The target was a helix-turn-helix domain-containing protein from Alistipes, and the sequence used may represent only one domain of it. Its site was largely helical, running from a partly hydrophobic patch edged with acidic side chains, along a long helix, to a proline-rich loop. The binder was a 76-residue miniprotein of three helices. All structures and binding effects described here were computed, and none was measured.

Target sequence: MNKKDQVNALISYFSNGNKTAFASKLGLKPQSISNWITRNTFDADLIFSKCEGVSAEWLLTGEGDMLINKTEAQREDSVTERSHIQELTQIIQNQAKVLLEQQRFINTHFPKAMREQISTPPLLDVEKSPDIEHIKD

Starting binder sequence: SDDDIEDLKQMVRVFQKAMRKGNNDPKTILRYMRLYKKLYDRVFRYIQEQDEPNEEAIKLYIRLQKMLHKLIKKIQ

A model of the two together, with the target as the first chain:
Amino acid sequence: MNKKDQVNALISYFSNGNKTAFASKLGLKPQSISNWITRNTFDADLIFSKCEGVSAEWLLTGEGDMLINKTEAQREDSVTERSHIQELTQIIQNQAKVLLEQQRFINTHFPKAMREQISTPPLLDVEKSPDIEHIKD
Amino acid sequence: SDDDIEDLKQMVRVFQKAMRKGNNDPKTILRYMRLYKKLYDRVFRYIQEQDEPNEEAIKLYIRLQKMLHKLIKKIQ
Repeated sequence: MNKKDQVNALISYFSNGNKTAFASKLGLKPQSISNWITRNTFDADLIFSKCEGVSAEWLLTGEGDMLINKTEAQREDSVTERSHIQELTQIIQNQAKVLLEQQRFINTHFPKAMREQISTPPLLDVEKSPDIEHIKD
Repeated sequence: SDDDIEDLKQMVRVFQKAMRKGNNDPKTILRYMRLYKKLYDRVFRYIQEQDEPNEEAIKLYIRLQKMLHKLIKKIQ
């Protein structure tokens, strides 16, 4: 979904298709909303601040649902929760590998002062999370 | 297709606000990790595409690393 389509979806939901009412909600003139549509852009920070319930993922990427559904996040059984934790663990381990490779790139091409603040994120604390990643005596 | 640094800064700022408001349930954290990965890849691509080192992009990359550490702590 491109940004002008996202703006039109926001106008439809938050202001019933009324562009002038949507502009007023954001503290803007209607011309500002028209310019966003023409230029295929928007102020994401302003929208996120003024449009309660908008998903950050949808706003920033155009993917997923426009609105956060609070009811969907309410109850999960222990099997589903363990599946999410296992997936999170795998994503974190893969990201740590990616960060090491990217750190080597930055160390090669960037001044030392800019490089020193970059670090590999810690893996899950094995003592607090009894996964198989910890090596014990 | 071509991100500029001000767009990337705004996206990271919005993501940081979302992380602060969101719940700490595993499903929500998983969605944030996936969004983190997309933003991180875009910032790193921007860094790689510059002919000369871009200090603002490096600072944004460092901010994203700090945000990842915060996400990992929510799991622990």

In the starting model, binder helix 1 lay on the target's Ala44, Asp45, Phe48 and Leu60. Helix 2 followed the long target helix past Leu88, Gln95 and Gln102, and helix 3 reached Ile106, Phe110 and Ile118. Each round made one or more substitutions in the binder and was compared with the parent sequence, meaning the best design up to that point.

Round 1 introduced V14L + H69F, and the modelled interface deteriorated sharply. In the parent, binder Val14 sat among target Ala44, Asp45, Phe48 and Leu60, while His69 lay against target Pro122. The variant could not be placed on the target with confidence, so its contacts are unknown. A longer leucine might crowd the space around position 14, but the two substitutions could not be judged separately.

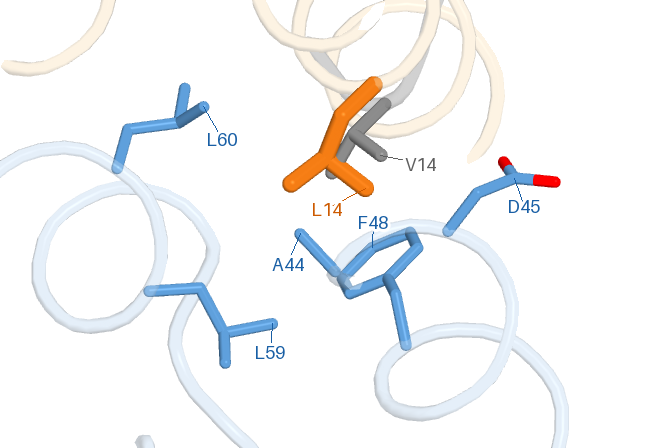
V14L is shown with the old side chain in gray, the new one in orange, and target Ala44, Asp45, Phe48, Leu59 and Leu60 in blue. Only one of the repeated predictions is pictured each time, with dashes for its possible hydrogen bonds; the text goes by what most predictions agree on, which may be fewer bonds.

M33Y + Q76N, in round 2, was predicted to be harmless but brought no gain. Binder Met33 in helix 2 had touched target Leu88 and Ile91, whereas the stiffer tyrosine kept only Ile91. At the binder's C terminus, Gln76 had merely grazed target Leu123, and asparagine found no lasting partner. These small losses appeared tolerable, and the parent stayed.

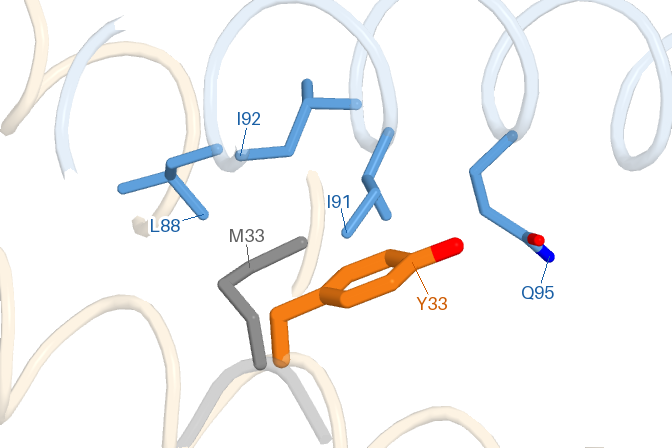
M33Y is shown with target Leu88, Ile91, Ile92 and Gln95.

In round 3, Q65I alone was predicted to be harmful. Binder Gln65 in helix 3 had rested against target Leu99 and Ile118, and isoleucine retained only Ile118. Binder Leu68 gained target Gln95 and Leu99, but the distant Pro26 lost target Glu81 and Ile85. Although the neighbors were hydrophobic, a long, flexible side chain with a polar tip apparently suited this position better than a branched, nonpolar one.

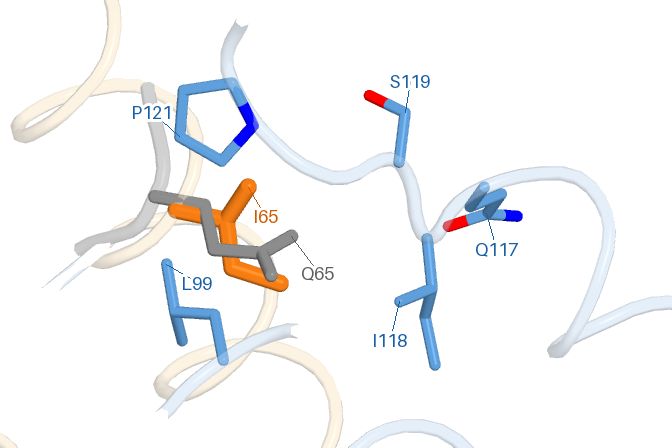
Q65I is shown with target Leu99, Gln117, Ile118, Ser119 and Pro121.

Round 4 made the single substitution F44W, and the modelled interface improved. Tryptophan in helix 2 met the same target residues as phenylalanine had: Gln102, Phe105 and Ile106. Its larger ring system probably covered this mostly nonpolar surface more fully. Elsewhere, binder Arg31 formed a salt bridge with target Glu57, Tyr40 reached target Gln95, and Pro53 met target Met114 as Ile58 left it. This variant became the parent sequence.

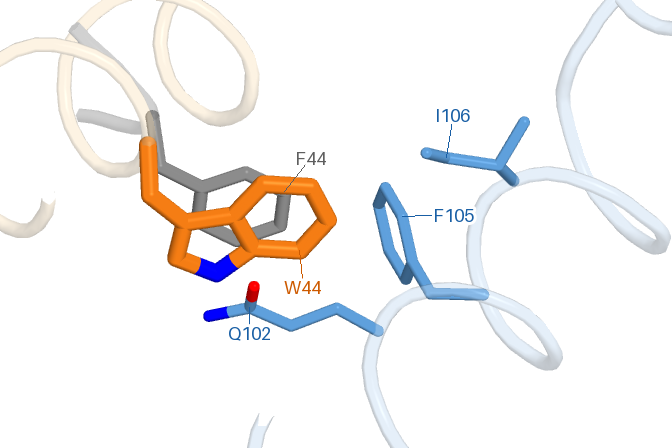
F44W is shown with target Gln102, Phe105 and Ile106.

With L30H + Q65L in round 5, the modelled interface deteriorated greatly. Binder Leu30 in helix 2 had lain against target His84, Glu87 and Leu88. Histidine made hydrogen bonds to His84 and Glu87 but gave up the hydrophobic contact with Leu88, and the salt bridges from binder Arg31 to target Glu57 and from Arg34 to target Glu87 disappeared. Leu65 kept the contact with target Leu99. Either substitution could have been responsible, but the new hydrogen bonds evidently did not offset the losses.

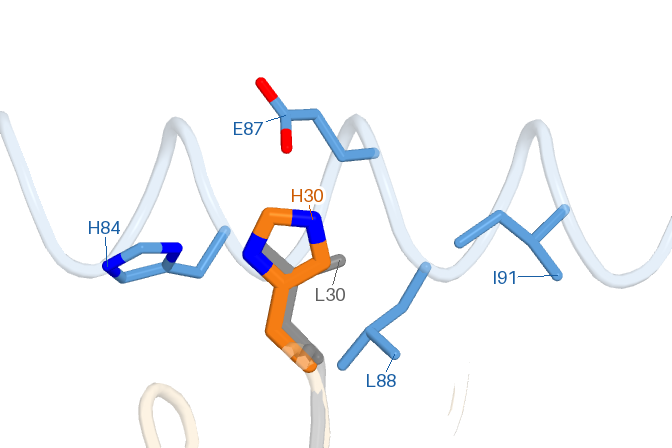
L30H is shown with target His84, Glu87, Leu88 and Ile91.

Round 6 combined P26K + W44F + H69K, which was predicted to be harmful. Replacing Pro26 at the start of binder helix 2 with lysine added a salt bridge to target Glu81 and a contact with Ile85. Phenylalanine at position 44 lost target Ile106, and neither histidine nor lysine at 69 had a stable partner. Undoing the favorable tryptophan was a likely contributor, though it was not isolated here.

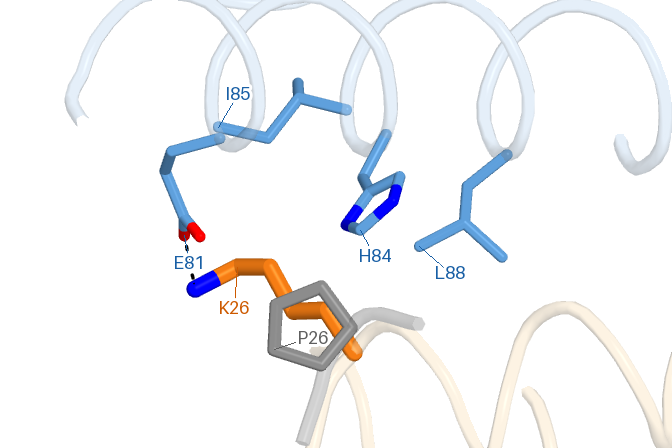
P26K is shown with target Glu81, His84, Ile85 and Leu88.

The modelled interface deteriorated under N54F + Q65T + I72Y in round 7. Binder position 54, in a loop, only skimmed target Phe110 with either side chain, and Tyr72 touched target Ile92 just as isoleucine had. The short threonine at 65 scarcely reached target Leu99, and binder Pro53 lost target Met114. The aromatic rings thus found no new partners, while the loss at 65 echoed round 3.

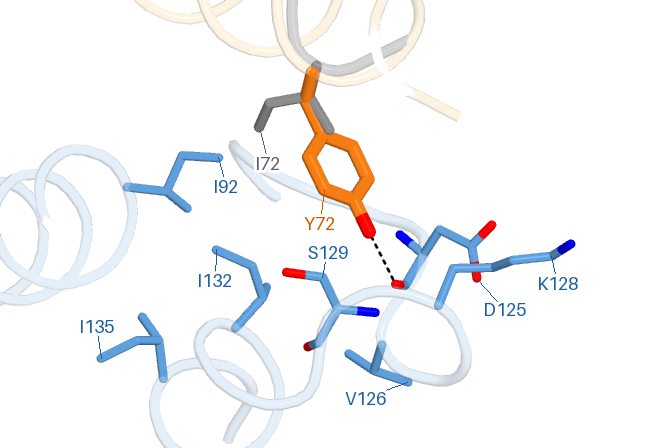
I72Y is shown with target Ile92, Asp125, Val126, Lys128, Ser129, Ile132 and Ile135.

In round 8, K37M left the modelled interface about as good as before. Binder Lys37 in helix 2 had no consistent partner, whereas methionine, similar in length but uncharged, settled against target Ile91 and Gln95. The added contact brought no clear predicted benefit, and the substitution was not kept.

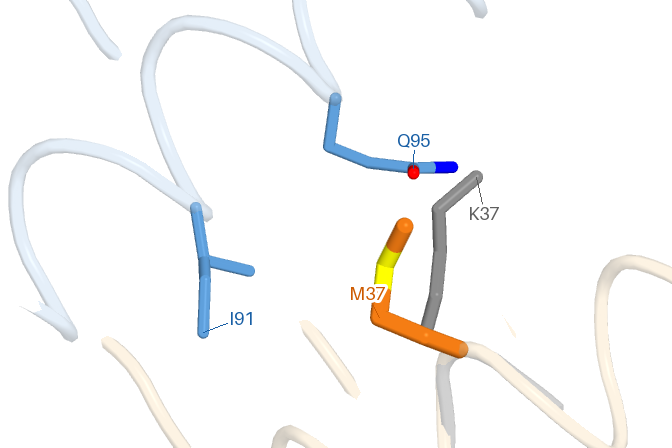
K37M is shown with target Ile91 and Gln95.

K17I + K21I + Q65L, in round 9, was predicted to be very harmful. Both isoleucines in binder helix 1 still touched target Phe48, as the lysines had, but Ile17 could not replace the salt bridge to target Asp45. Leu65 again stayed on target Leu99. A lysine can lay its carbon chain on a ring while its tip pairs with an acid, and losing that double role may have mattered. Q65L, shared with round 5, was also a suspect.

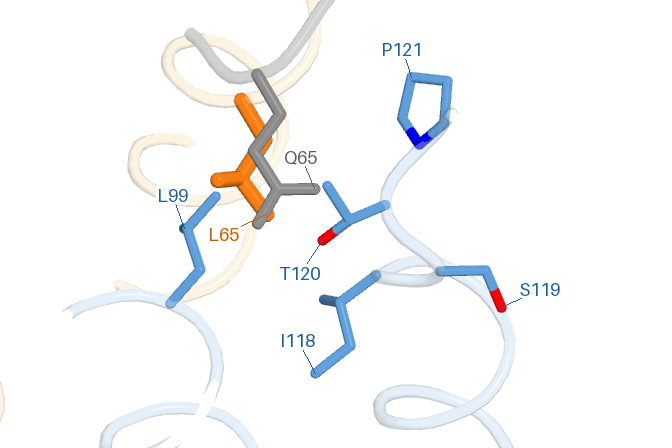
Q65L is shown with target Leu99, Ile118, Ser119, Thr120 and Pro121.

Round 10 brought I62Y + K66R to helix 3, and the modelled interface improved. Binder Ile62 had touched target Ile118. Tyrosine instead lay along target Arg115 and Glu116, making hydrogen bonds to Gln103 and the backbone of Glu116. Arg66 formed a salt bridge with target Glu116, where lysine had lacked a regular partner. Side chains with long reach and polar ends seemed to suit this region, though the credit could not be divided. Both entered the parent sequence.

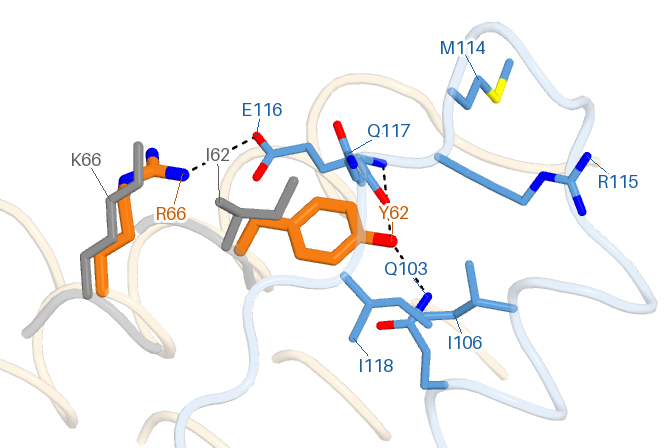
I62Y and K66R are shown with target Gln103, Ile106 and the stretch from Met114 to Ile118.

Under V14A + A18R + M33I in round 11, the modelled interface deteriorated severely, and no reliable bound arrangement emerged. In the parent, binder Val14 and Ala18 both met target Phe48, and Met33 lay on target Leu88, Ile91 and Ile92. Alanine may have left a hollow at 14, and arginine may have been too bulky at 18, but there were no new contacts against which to check either idea.

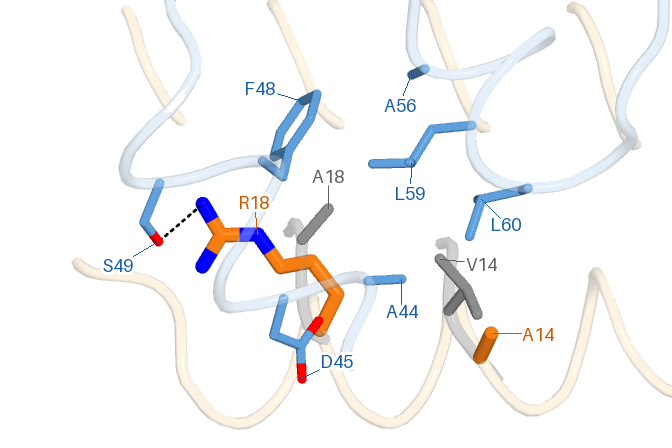
V14A and A18R are shown with target Ala44, Asp45, Phe48, Ser49, Ala56, Leu59 and Leu60.

The conservative set K21R + R34K + I58L, in round 12, was predicted to be helpful. Binder Arg21 lay against target Phe48, whereas lysine in this parent had only brushed target Glu52. Lys34 preserved the salt bridge to target Glu87. Leu58 kept target Ile106 and Phe110 and added Ile118, suggesting a better fit in that hydrophobic cluster. Binder Tyr62 shifted from target Arg115 and Glu116 toward Thr120, and Lys37 gained a hydrogen bond to target Gln95. All three substitutions were carried forward, their separate effects unresolved.

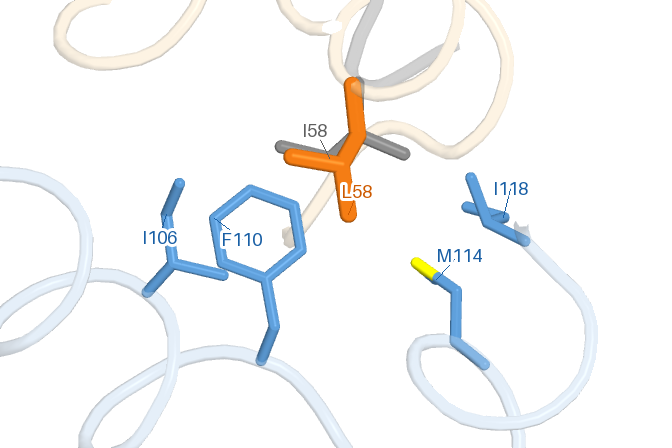
I58L is shown with target Ile106, Phe110, Met114 and Ile118.

Round 13 tested M11Q + M33I + E55F, with little change in the modelled interface. Binder Gln11 still touched target Leu60, and Ile33 kept target Leu88, Ile91 and Ile92. Phe55 extended the glutamate's contact with target Met114 to Gln117 and Ile118, yet the set gained nothing overall and was not retained. The tolerance of M33I here pointed to helix 1 as the likelier source of trouble in round 11.

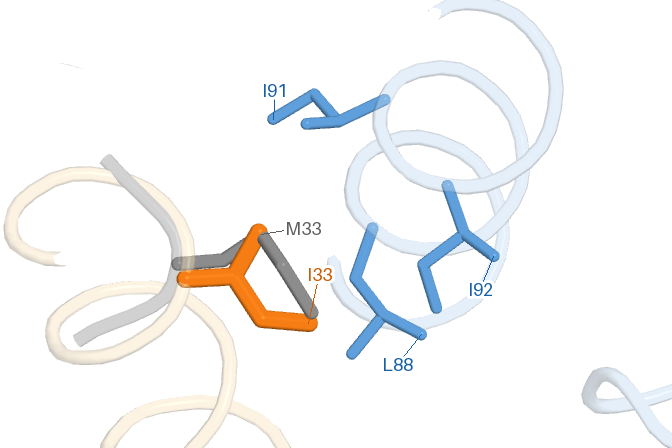
M33I is shown with target Leu88, Ile91 and Ile92.

V14I + K27M + L68I was predicted to be strongly harmful in round 14. Binder Ile14 kept all of valine's partners, so its contacts revealed no fault. Met27 in helix 2 lost the lysine's salt bridge to target Glu72, and Ile68 in helix 3 lost the leucine's contact with target Leu124. Binder Arg31 also parted from target Glu57. Those losses might have sufficed, although this was another steep decline involving position 14.

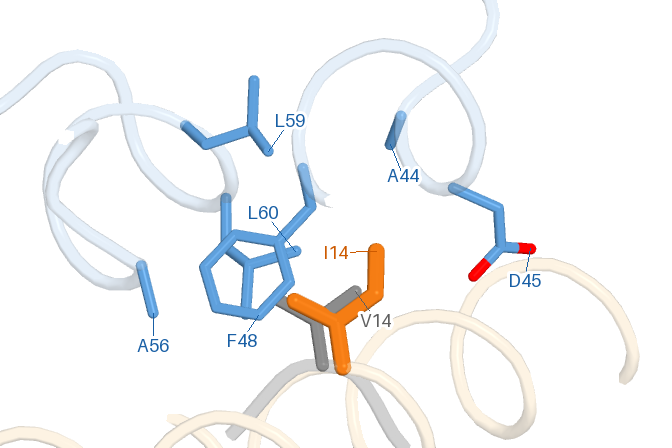
V14I is shown with target Ala44, Asp45, Phe48, Ala56, Leu59 and Leu60.

In round 15, F15W + W44Y + Y62S made the modelled interface deteriorate markedly, and the binder shifted on the target. Binder position 15 hardly met target Leu60 with either ring. Tyr44 retained target Gln102 but lost Phe105 and Ile106. Ser62 lost the hydrogen bond to target Gln103 and the contact with Pro121, and only grazed Ile118 and Thr120. Shrinking both large aromatic side chains probably removed surface that had held the binder in place.

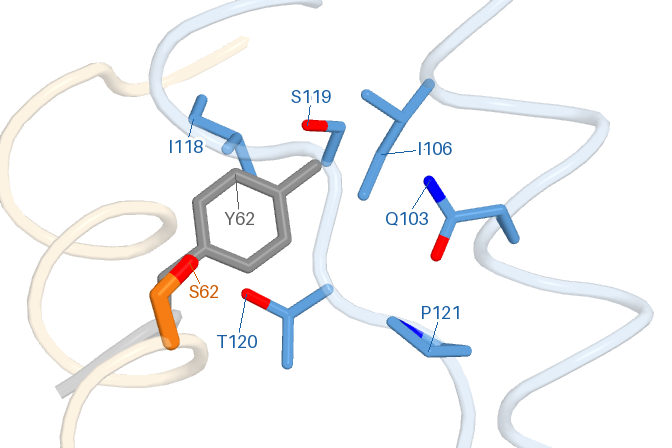
Y62S is shown with target Gln103, Ile106, Ile118, Ser119, Thr120 and Pro121.

K37V + Y40N + E55F, in round 16, was predicted to be harmless, and the parent stayed. Binder Val37 exchanged a hydrogen bond to target Gln95 for simple contact. Asn40 in helix 2 gave up the tyrosine's packing against target Gln95, Val98, Leu99 and Gln102, but kept its hydrogen bond to Gln102. Phe55 again spread over target Met114, Gln117 and Ile118. Either the ring at 40 was dispensable or gains elsewhere masked its loss.

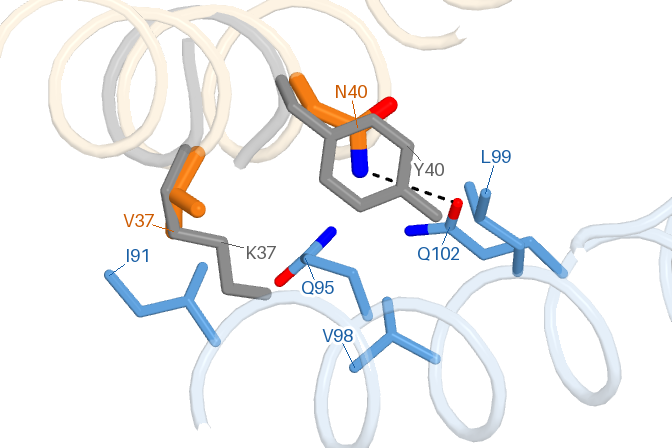
Y40N and K37V are shown with target Ile91, Gln95, Val98, Leu99 and Gln102.

Round 17 introduced R13K + A18I + K37R, and the modelled interface deteriorated badly. Binder Lys13 lost the arginine's salt bridge to target Asp45. Ile18 still met target Phe48, but binder Gln10 lost its hydrogen bond to target Asp43 and its contacts with Ala44 and Asp45. Arg37 kept the hydrogen bond to target Gln95 and added Ile91. The losses suggested that helix 1 had been unseated, perhaps by the bulk at 18 or the shorter reach at 13, despite a new salt bridge from binder Arg21 to target Asp45.

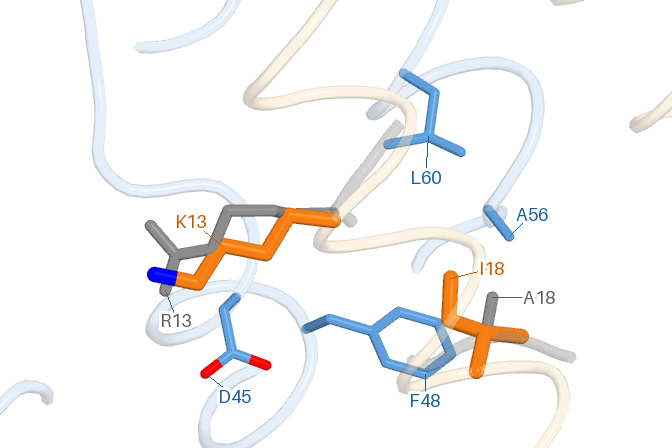
A18I and R13K are shown with target Asp45, Phe48, Ala56 and Leu60.

With D4E + Y40N in round 18, the modelled interface was essentially level with that of the parent, which was retained. Position 4, near the binder's N terminus, had no lasting target contact before or after. Asn40 again kept only the hydrogen bond to target Gln102. Since Phe55 was absent this time, the result strengthened the inference that the tyrosine ring was dispensable.

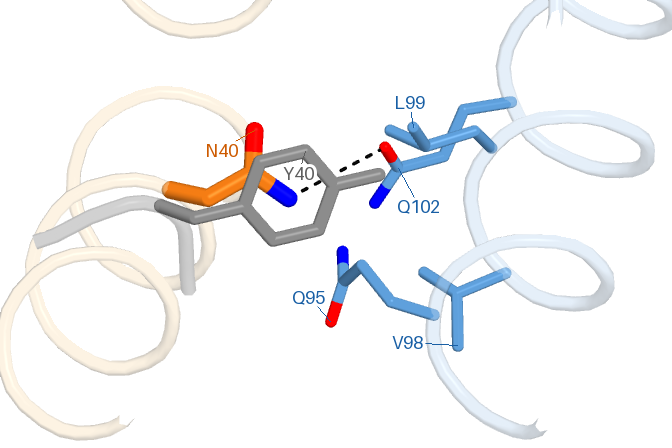
Y40N is shown with target Gln95, Val98, Leu99 and Gln102.

A18G + N54Q + L58A, in round 19, was predicted to be harmful. Binder Gly18 made only glancing contact with target Phe48, and position 54 remained at the fringe of target Phe110. Ala58 kept Phe110 but lost target Ile106 and Ile118, while binder Pro53 lost target Pro111 and Met114. Removing nonpolar bulk at 18 and 58 probably loosened the fit, and glycine may also have destabilized helix 1.

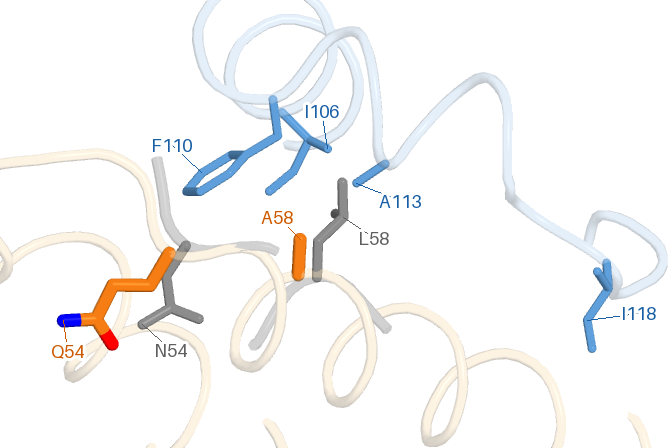
L58A and N54Q are shown with target Ile106, Phe110, Ala113 and Ile118.

The best design overall was that of round 12, carrying K21R + R34K + F44W + I58L + I62Y + K66R. It was predicted to bind far better than the starting design, and its interface was modelled with confidence. In that model, binder Arg66 made a hydrogen bond to the backbone of target Ser119 and lay against Pro121, in place of its earlier salt bridge.

Final binder sequence: SDDDIEDLKQMVRVFQKAMRRGNNDPKTILRYMKLYKKLYDRVWRYIQEQDEPNEEALKLYYRLQRMLHKLIKKIQ

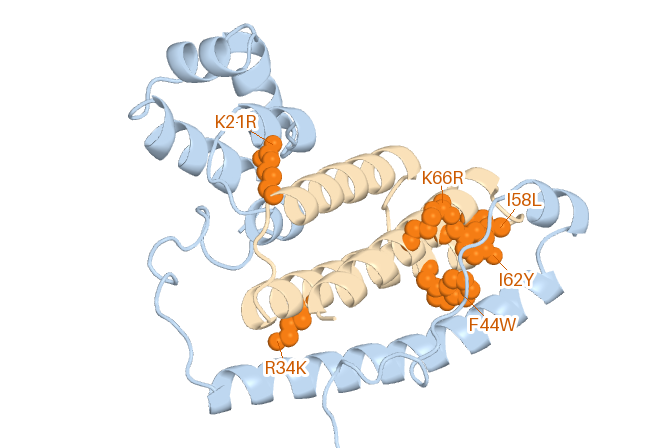
The final complex is shown with the target in pale blue, the binder in pale orange, and side chains that differ from the start as orange spheres.

At the target patch formed by Ala44, Asp45, Phe48 and Leu60, the predictions favored small nonpolar binder side chains, Val14 and Ala18, flanked by Gln10 for target Asp43, Arg13 and Lys17 for Asp45, and Arg21 over Phe48. Every variant that resized position 14 or 18 fared worse, although always in company with other substitutions. Along the long target helix, the favored binder kept Leu30 on Leu88 and offered basic side chains to target Glu57, Glu72 and Glu87. Binder positions 33, 37, 40 and 55 accepted varied side chains without predicted gain.

Around target Phe105, Ile106, Phe110 and Ile118, the predictions favored generous nonpolar surface: tryptophan at binder position 44, the only gain traced to a single substitution, and leucine at 58. Toward target Gln103 and the proline-rich loop, they favored Tyr62, Gln65 and Arg66, which combine reach with polar ends. They argued against making position 65 hydrophobic or short, shrinking positions 44, 58 or 62, and giving up the salt bridges to target Asp45.